Reshaping a minibinder against a MarR family regulator

The surface this binder covers is mostly helical, with a patch of proline, valine and methionine beside a loop bearing tyrosine and leucine, and polar and charged residues around them. It belongs to a MarR family DNA-binding transcriptional regulator from Staphylococcaceae. All structures and binding effects here come from computational prediction, and none is measured.

The target sequence: MADKDLIISIEKSIRYISVHVRAHGREILNEYEISPPQFVALQWVGDKEGITIGELSNRMYLAHSTTTDIVDKLENLQLIRRYKSEKDKRLVLVEMEPKGKEIIRKVIDKRISYIRDITAHLDEEQMIMLPELLESILRESEKLTHG

The 79-residue starting binder, our first lead: GLTPETVEEMAKEVKSEAYRALYGELGGDEDLYLEYLEERLDEFVEEVAEEEPELREVAERHKRKAMEVAIRMFLGLFR

A model of the two together, with the target as the first chain:
Amino acid sequence: MADKDLIISIEKSIRYISVHVRAHGREILNEYEISPPQFVALQWVGDKEGITIGELSNRMYLAHSTTTDIVDKLENLQLIRRYKSEKDKRLVLVEMEPKGKEIIRKVIDKRISYIRDITAHLDEEQMIMLPELLESILRESEKLTHG
Amino acid sequence: GLTPETVEEMAKEVKSEAYRALYGELGGDEDLYLEYLEERLDEFVEEVAEEEPELREVAERHKRKAMEVAIRMFLGLFR
């Protein structure tokens, strides 16, 4: 019974905090008029120097035409740009513009600021222990999900 | 006829249609999108299995992959 009450509390806390963290990041995305999938695409573009729309399509698990629409939107917002490979002019690559890097930084900073605010009451020992505990259960969660 | 490759493209198209319906027009609730997508992917699996029962497992694998990508997107995971 005590263990069940602890598990219920953990489940509720994770679920609600997760919603709030996402909501805080979304505030930045709304300011720039991009959706979460468009933000994920932006991050993939930044992960690799020069990515094709085909590779992005595979990473997003979206049809090529839908991925092209996302790239068009991000380019119109000046967050990314297309260019042709110098060595193979048939190959169109996408790369991140400085404005795109700024949006990613702002989203990350917003989420971190929220975490800082909700953990401000914890003492030093609790702040050291909290990430260790969270990382431990995250590893187990990933094992079960990928199993 | 259906092949593992065409089943994969069908799954990507289902996900793309869900994306366009909810994020293009509705402004998208993350939980609503995930529920809608899973519902459409279930229908896709049954459609594939009805036409080519031997490809059910291929369709299930692609449903799982599509949901995994969609969930990671809303968790804000870069990888």

Target residues are always marked as such, and all others are the binder's. Each mutant is made from the current lead and compared with it.

Glu8 grazes target Tyr61, and His62 hydrogen-bonds to it. Tyr19 rests against target Pro37, Thr66 and Ile70 and hydrogen-bonds to target Gln38. What is your call on p.Glu8Ile/p.Tyr19Trp/p.His62Trp: keep, cut or indifferent? Cut, as predicted binding worsens. Trp19 reaches target Met60 and Leu62, Trp62 lies against target Tyr61, and Ile8 makes no lasting contact. Losing both hydrogen bonds may outweigh the new packing, though no single mutation can be blamed.

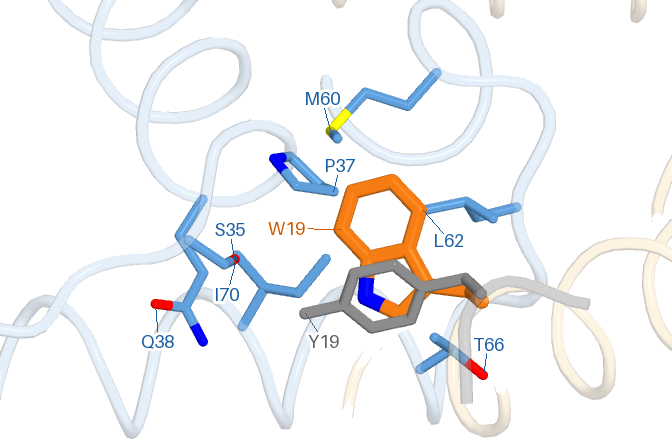
The p.Tyr19Trp site, with the old side chain gray, the new one orange and target residues, including Pro37, Gln38 and Ile70, blue. Dashes in these pictures mark polar contacts in a single prediction; only those that persist from model to model count as bonds in the text.

Terminal Arg79 leans on target Trp44 and forms a salt bridge with target Asp47, near the like charge of target Arg59. Does binding go down after p.Arg79Gln? No, it is predicted to stay level. Gln79 only brushes target Asp47, so lost attraction and relieved repulsion may cancel.

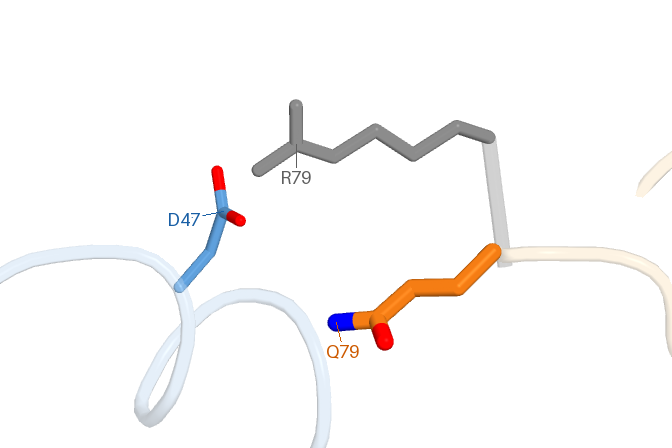
The p.Arg79Gln site by target Asp47, with the old binder laid onto the new pose.

Glu13, in the first helix, hardly reaches target Ala63. Does p.Glu13Trp improve binding? No, the prediction is roughly neutral. Trp13 settles against that alanine, probably burying too little surface to matter.

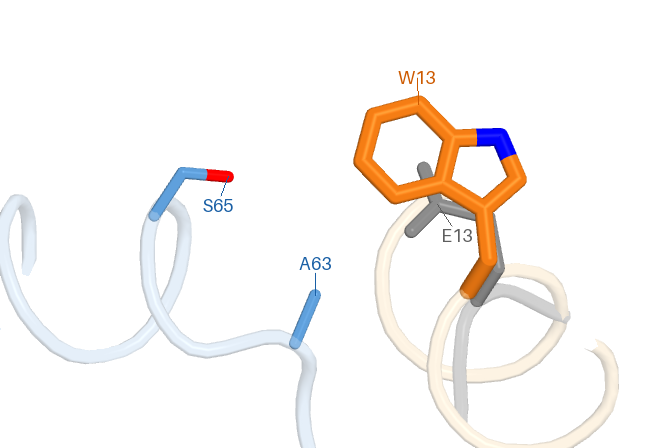
The p.Glu13Trp site with target Ala63 and Ser65.

Phe78, in the tail, lies against target Gln43. Would you keep p.Phe78Lys or drop it? Either way, computed binding hardly shifts, and Phe78 stays. Lys78 adds contact with target Trp44 and a salt bridge to target Asp47, perhaps offset by losses elsewhere, including Glu30's bridge to target Arg22.

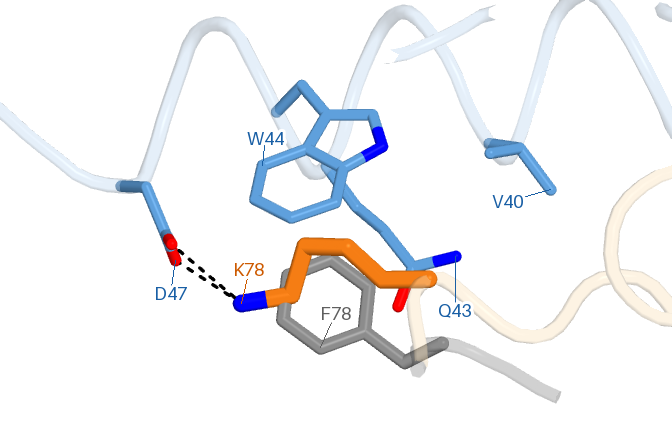
The p.Phe78Lys site with target Gln43, Trp44 and Asp47.

In the second helix, Glu30 pairs with target Arg22 and Arg26, and Asp31 skims target Arg22. In the third, Arg72 grazes target His146. Would p.Glu30Leu/p.Asp31Glu/p.Arg72Gln tighten or loosen the grip? Loosen it, by prediction. Leu30 scarcely meets target Arg22, and the other two hold no contact. Removing an acid from between two arginines is the likeliest cause, although it is not tested alone.

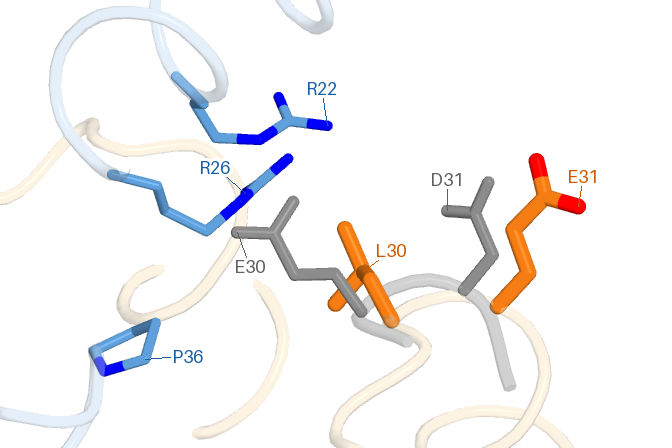
The p.Glu30Leu/p.Asp31Glu sites with target Arg22, Arg26 and Pro36.

Ser16 hydrogen-bonds to target Thr66 and the backbone of target Ala63. How would you characterise the outcome of p.Ser16Pro? Predicted binding is severely impaired, and the binder cannot be placed reliably. Proline lacks both the hydroxyl and the backbone amide hydrogen, so it probably removes those bonds and distorts the first helix.

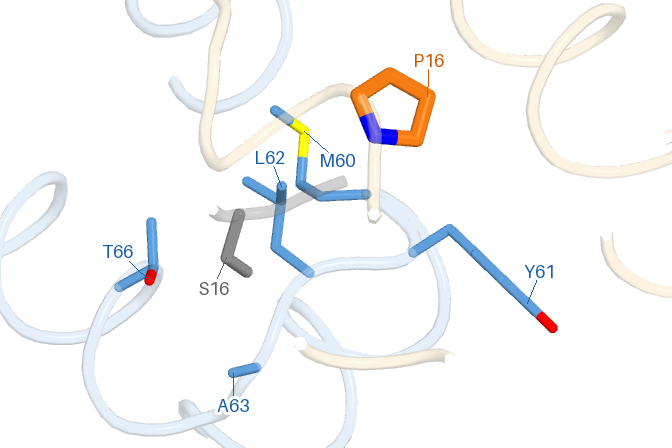
The p.Ser16Pro mutant laid onto the earlier design's pose, near target Leu62, Ala63 and Thr66.

Ala66, in the third helix, sits against target Tyr61. Is p.Ala66Phe a keep, a cut or a matter of indifference? A cut, with far worse modelled binding. No trustworthy arrangement of the complex emerges, which suggests that a phenyl ring cannot fit where a methyl group meets the tyrosine.

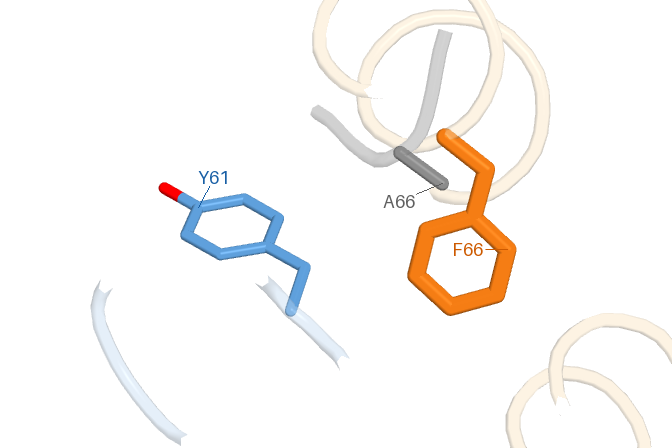
The p.Ala66Phe site with target Tyr61.

Lys15, in the first helix, runs along target Tyr61 and Leu62 and hydrogen-bonds to the backbone of target Met60. Does binding fall after p.Lys15Ala? No, it is predicted to rise, and this mutant becomes the current lead. Ala15 only brushes the target loop, while Tyr19 gains contact with target Leu62. Confining a charged, flexible lysine beside nonpolar residues may cost more than its hydrogen bond returns.

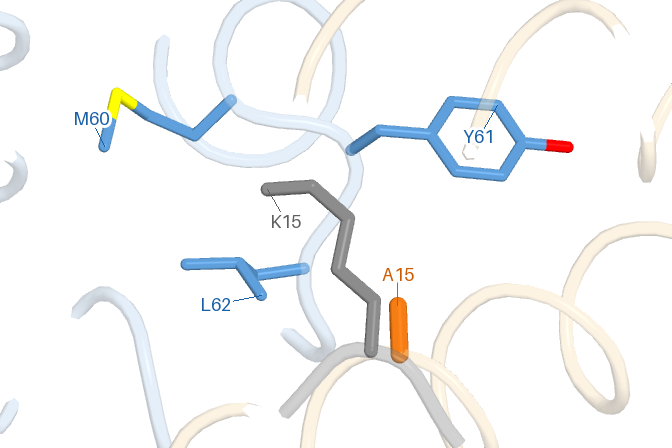
The p.Lys15Ala site with target Met60, Tyr61 and Leu62.

Met73, in the third helix, touches target Pro37 and Val40. Does p.Met73Trp improve binding? Yes, the prediction improves, and Trp73 joins Ala15 in the current lead. It retains both contacts and extends to target Met60 and Leu62. The broad indole probably fills this hydrophobic patch better than a slender methionine.

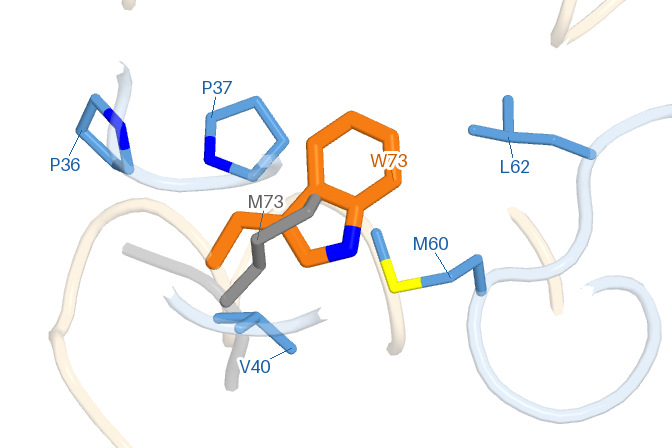
The p.Met73Trp site with target Pro37, Val40, Met60 and Leu62.

Tyr19 now nestles among target Pro37, Leu62, Thr66 and Ile70. Would you keep or drop p.Tyr19Gly? Drop it, because expected binding suffers greatly. Gly19 holds none of these contacts. Removing the ring probably leaves a cavity, and glycine may also destabilise the first helix.

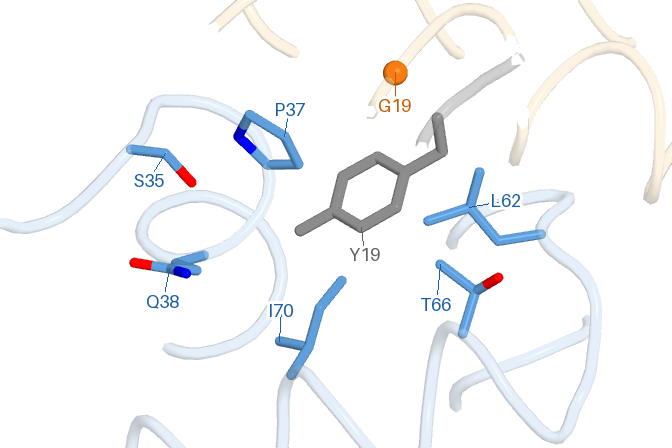
The p.Tyr19Gly site with target Pro37, Leu62, Thr66 and Ile70.

His62 and Ala66 both touch target Tyr61, the histidine with a hydrogen bond, while Phe78 lies across target Gln43, Trp44 and Asp47. Would p.His62Tyr/p.Ala66Ser/p.Phe78Ala tighten or loosen the grip? It tightens the modelled grip, and all three mutations enter the current lead. Tyr62 only skims target Tyr61, but Ser66 stays against it and Glu8 now hydrogen-bonds to it. Ala78 still meets target Gln43 and Trp44. The binder may seat better around the tyrosine, but the credit cannot be divided.

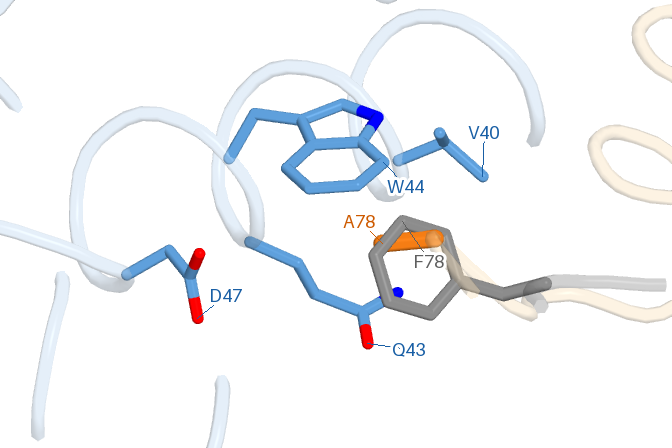
The p.Phe78Ala site with target Gln43, Trp44 and Asp47.

Glu68, in the third helix, makes only glancing contact with target His146. How would you describe binding after p.Glu68Ala? Impaired, according to the prediction. Ala68 has no stable partner, and Glu30 loses its bridge to target Arg22. So faint an original contact does not readily explain the result.

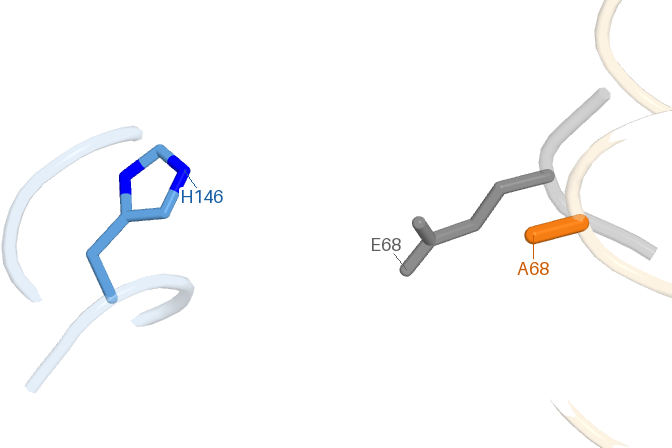
The p.Glu68Ala site with target His146.

Arg20 brushes target Thr66, Val69 rests on target Met60 and Tyr61, and Leu77 skims target Val40, Gln43 and Arg111. Keep, cut or indifferent for p.Arg20Tyr/p.Val69Trp/p.Leu77Trp? Cut, since computed binding is much worse. Tyr20 hydrogen-bonds to target Thr66 and Asp69, Trp77 meets target Gln43, and Trp69 trades target Met60 for target Trp44. Meanwhile, Glu8 loses its bond to target Tyr61 and Tyr19 leaves target Leu62. The combined bulk may disturb the central fit despite the new contacts.

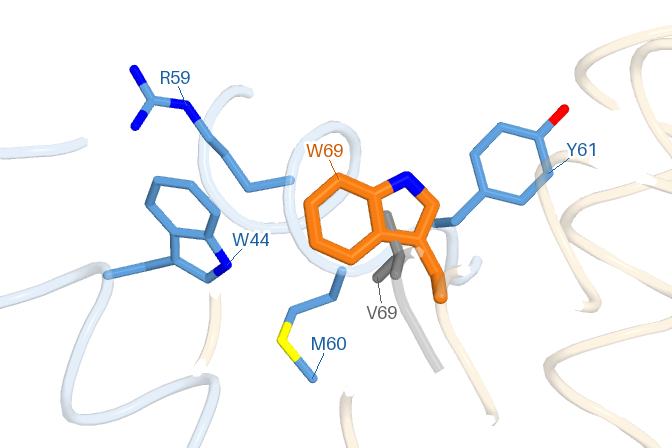
The p.Val69Trp site with target Trp44, Met60 and Tyr61.

Tyr23, in the loop after the first helix, covers target Ser35 and Pro37. Does binding decline with p.Tyr23Gln? No, the prediction stays about level, and Tyr23 is retained. Gln23 loses these contacts, but Leu26 reaches target Pro37, and the backbones of Gly27 and Gly28 bond to target Asn30 and Arg26, respectively. The loop seems able to compensate.

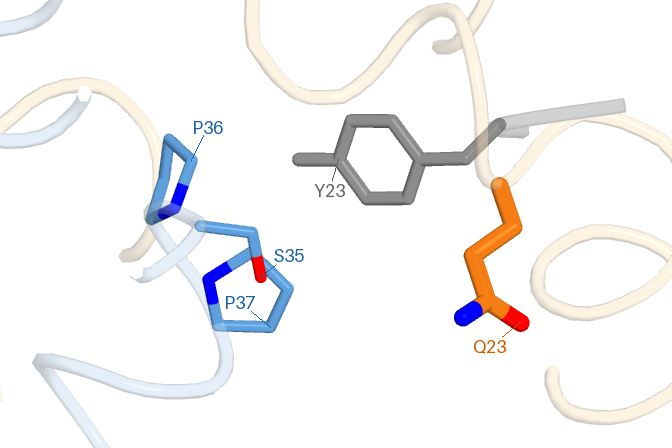
The p.Tyr23Gln site with target Ser35, Pro36 and Pro37.

Ser66 touches target Tyr61, Ile71 has no regular target partner, and Trp73 spans the hydrophobic patch. Does p.Ser66Ala/p.Ile71Phe/p.Trp73Met improve binding? No, it makes predicted binding far worse. Ala66 keeps its contact and Phe71 gains none, while Met73 falls short of target Met60 and Leu62. The earlier single mutation at position 73 points to the lost tryptophan, though the other two may contribute.

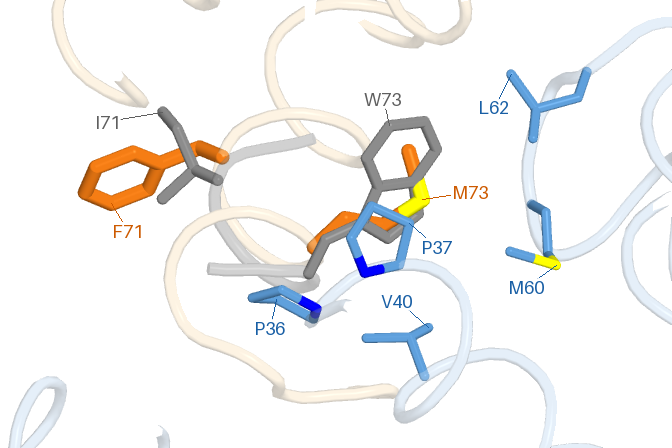
The p.Ile71Phe/p.Trp73Met sites with target Pro37, Val40, Met60 and Leu62.

Ala78 sits against target Gln43 and Trp44. Is p.Ala78Pro one to keep or drop? Drop it, as modelled binding suffers badly. Pro78 keeps both contacts and even adds a backbone hydrogen bond to target Trp44, so local contacts do not explain the loss. Its rigid backbone may shift the binder, since Tyr23 leaves target Pro37 and Glu30 loses its bridge to target Arg22.

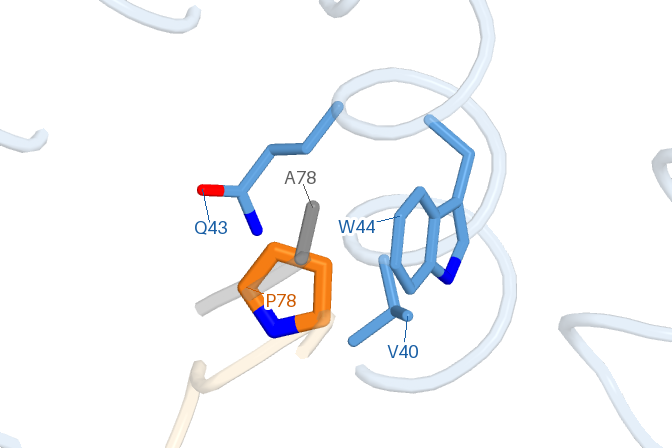
The p.Ala78Pro site with target Val40, Gln43 and Trp44.

The best design overall carries p.Lys15Ala/p.His62Tyr/p.Ala66Ser/p.Met73Trp/p.Phe78Ala. It is predicted to bind far better than the start, with a confidently modelled interface.

Its sequence: GLTPETVEEMAKEVASEAYRALYGELGGDEDLYLEYLEERLDEFVEEVAEEEPELREVAERYKRKSMEVAIRWFLGLAR

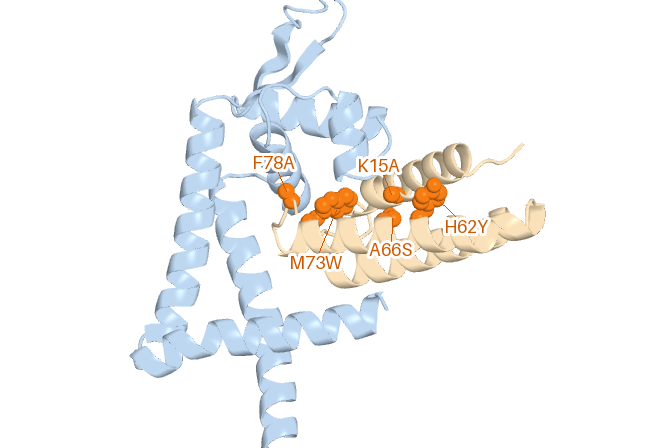
The whole final complex, with the target pale blue, the binder pale orange and side chains that differ from the start as orange spheres.

The predictions favor an aromatic centre, with Tyr19 and Trp73 together covering target Pro37, Val40, Met60, Leu62 and Ile70. Around target Tyr61 they favor compact side chains: alanine at binder position 15, serine or alanine at 66, and probably valine at 69. Polar support appears to come from Ser16 bonding to target Ala63 and Thr66 and from Glu30 facing target Arg22 and Arg26. Glu68 is also preferred to alanine, for unclear reasons.

Binder positions 13, 23 and 79 tolerate the substitutions tried, and 78 accepts phenylalanine, lysine or alanine. The predictions argue against proline at 16 or 78, glycine at 19, a large ring at 66, and adding bulky aromatics together at 20, 69 and 77.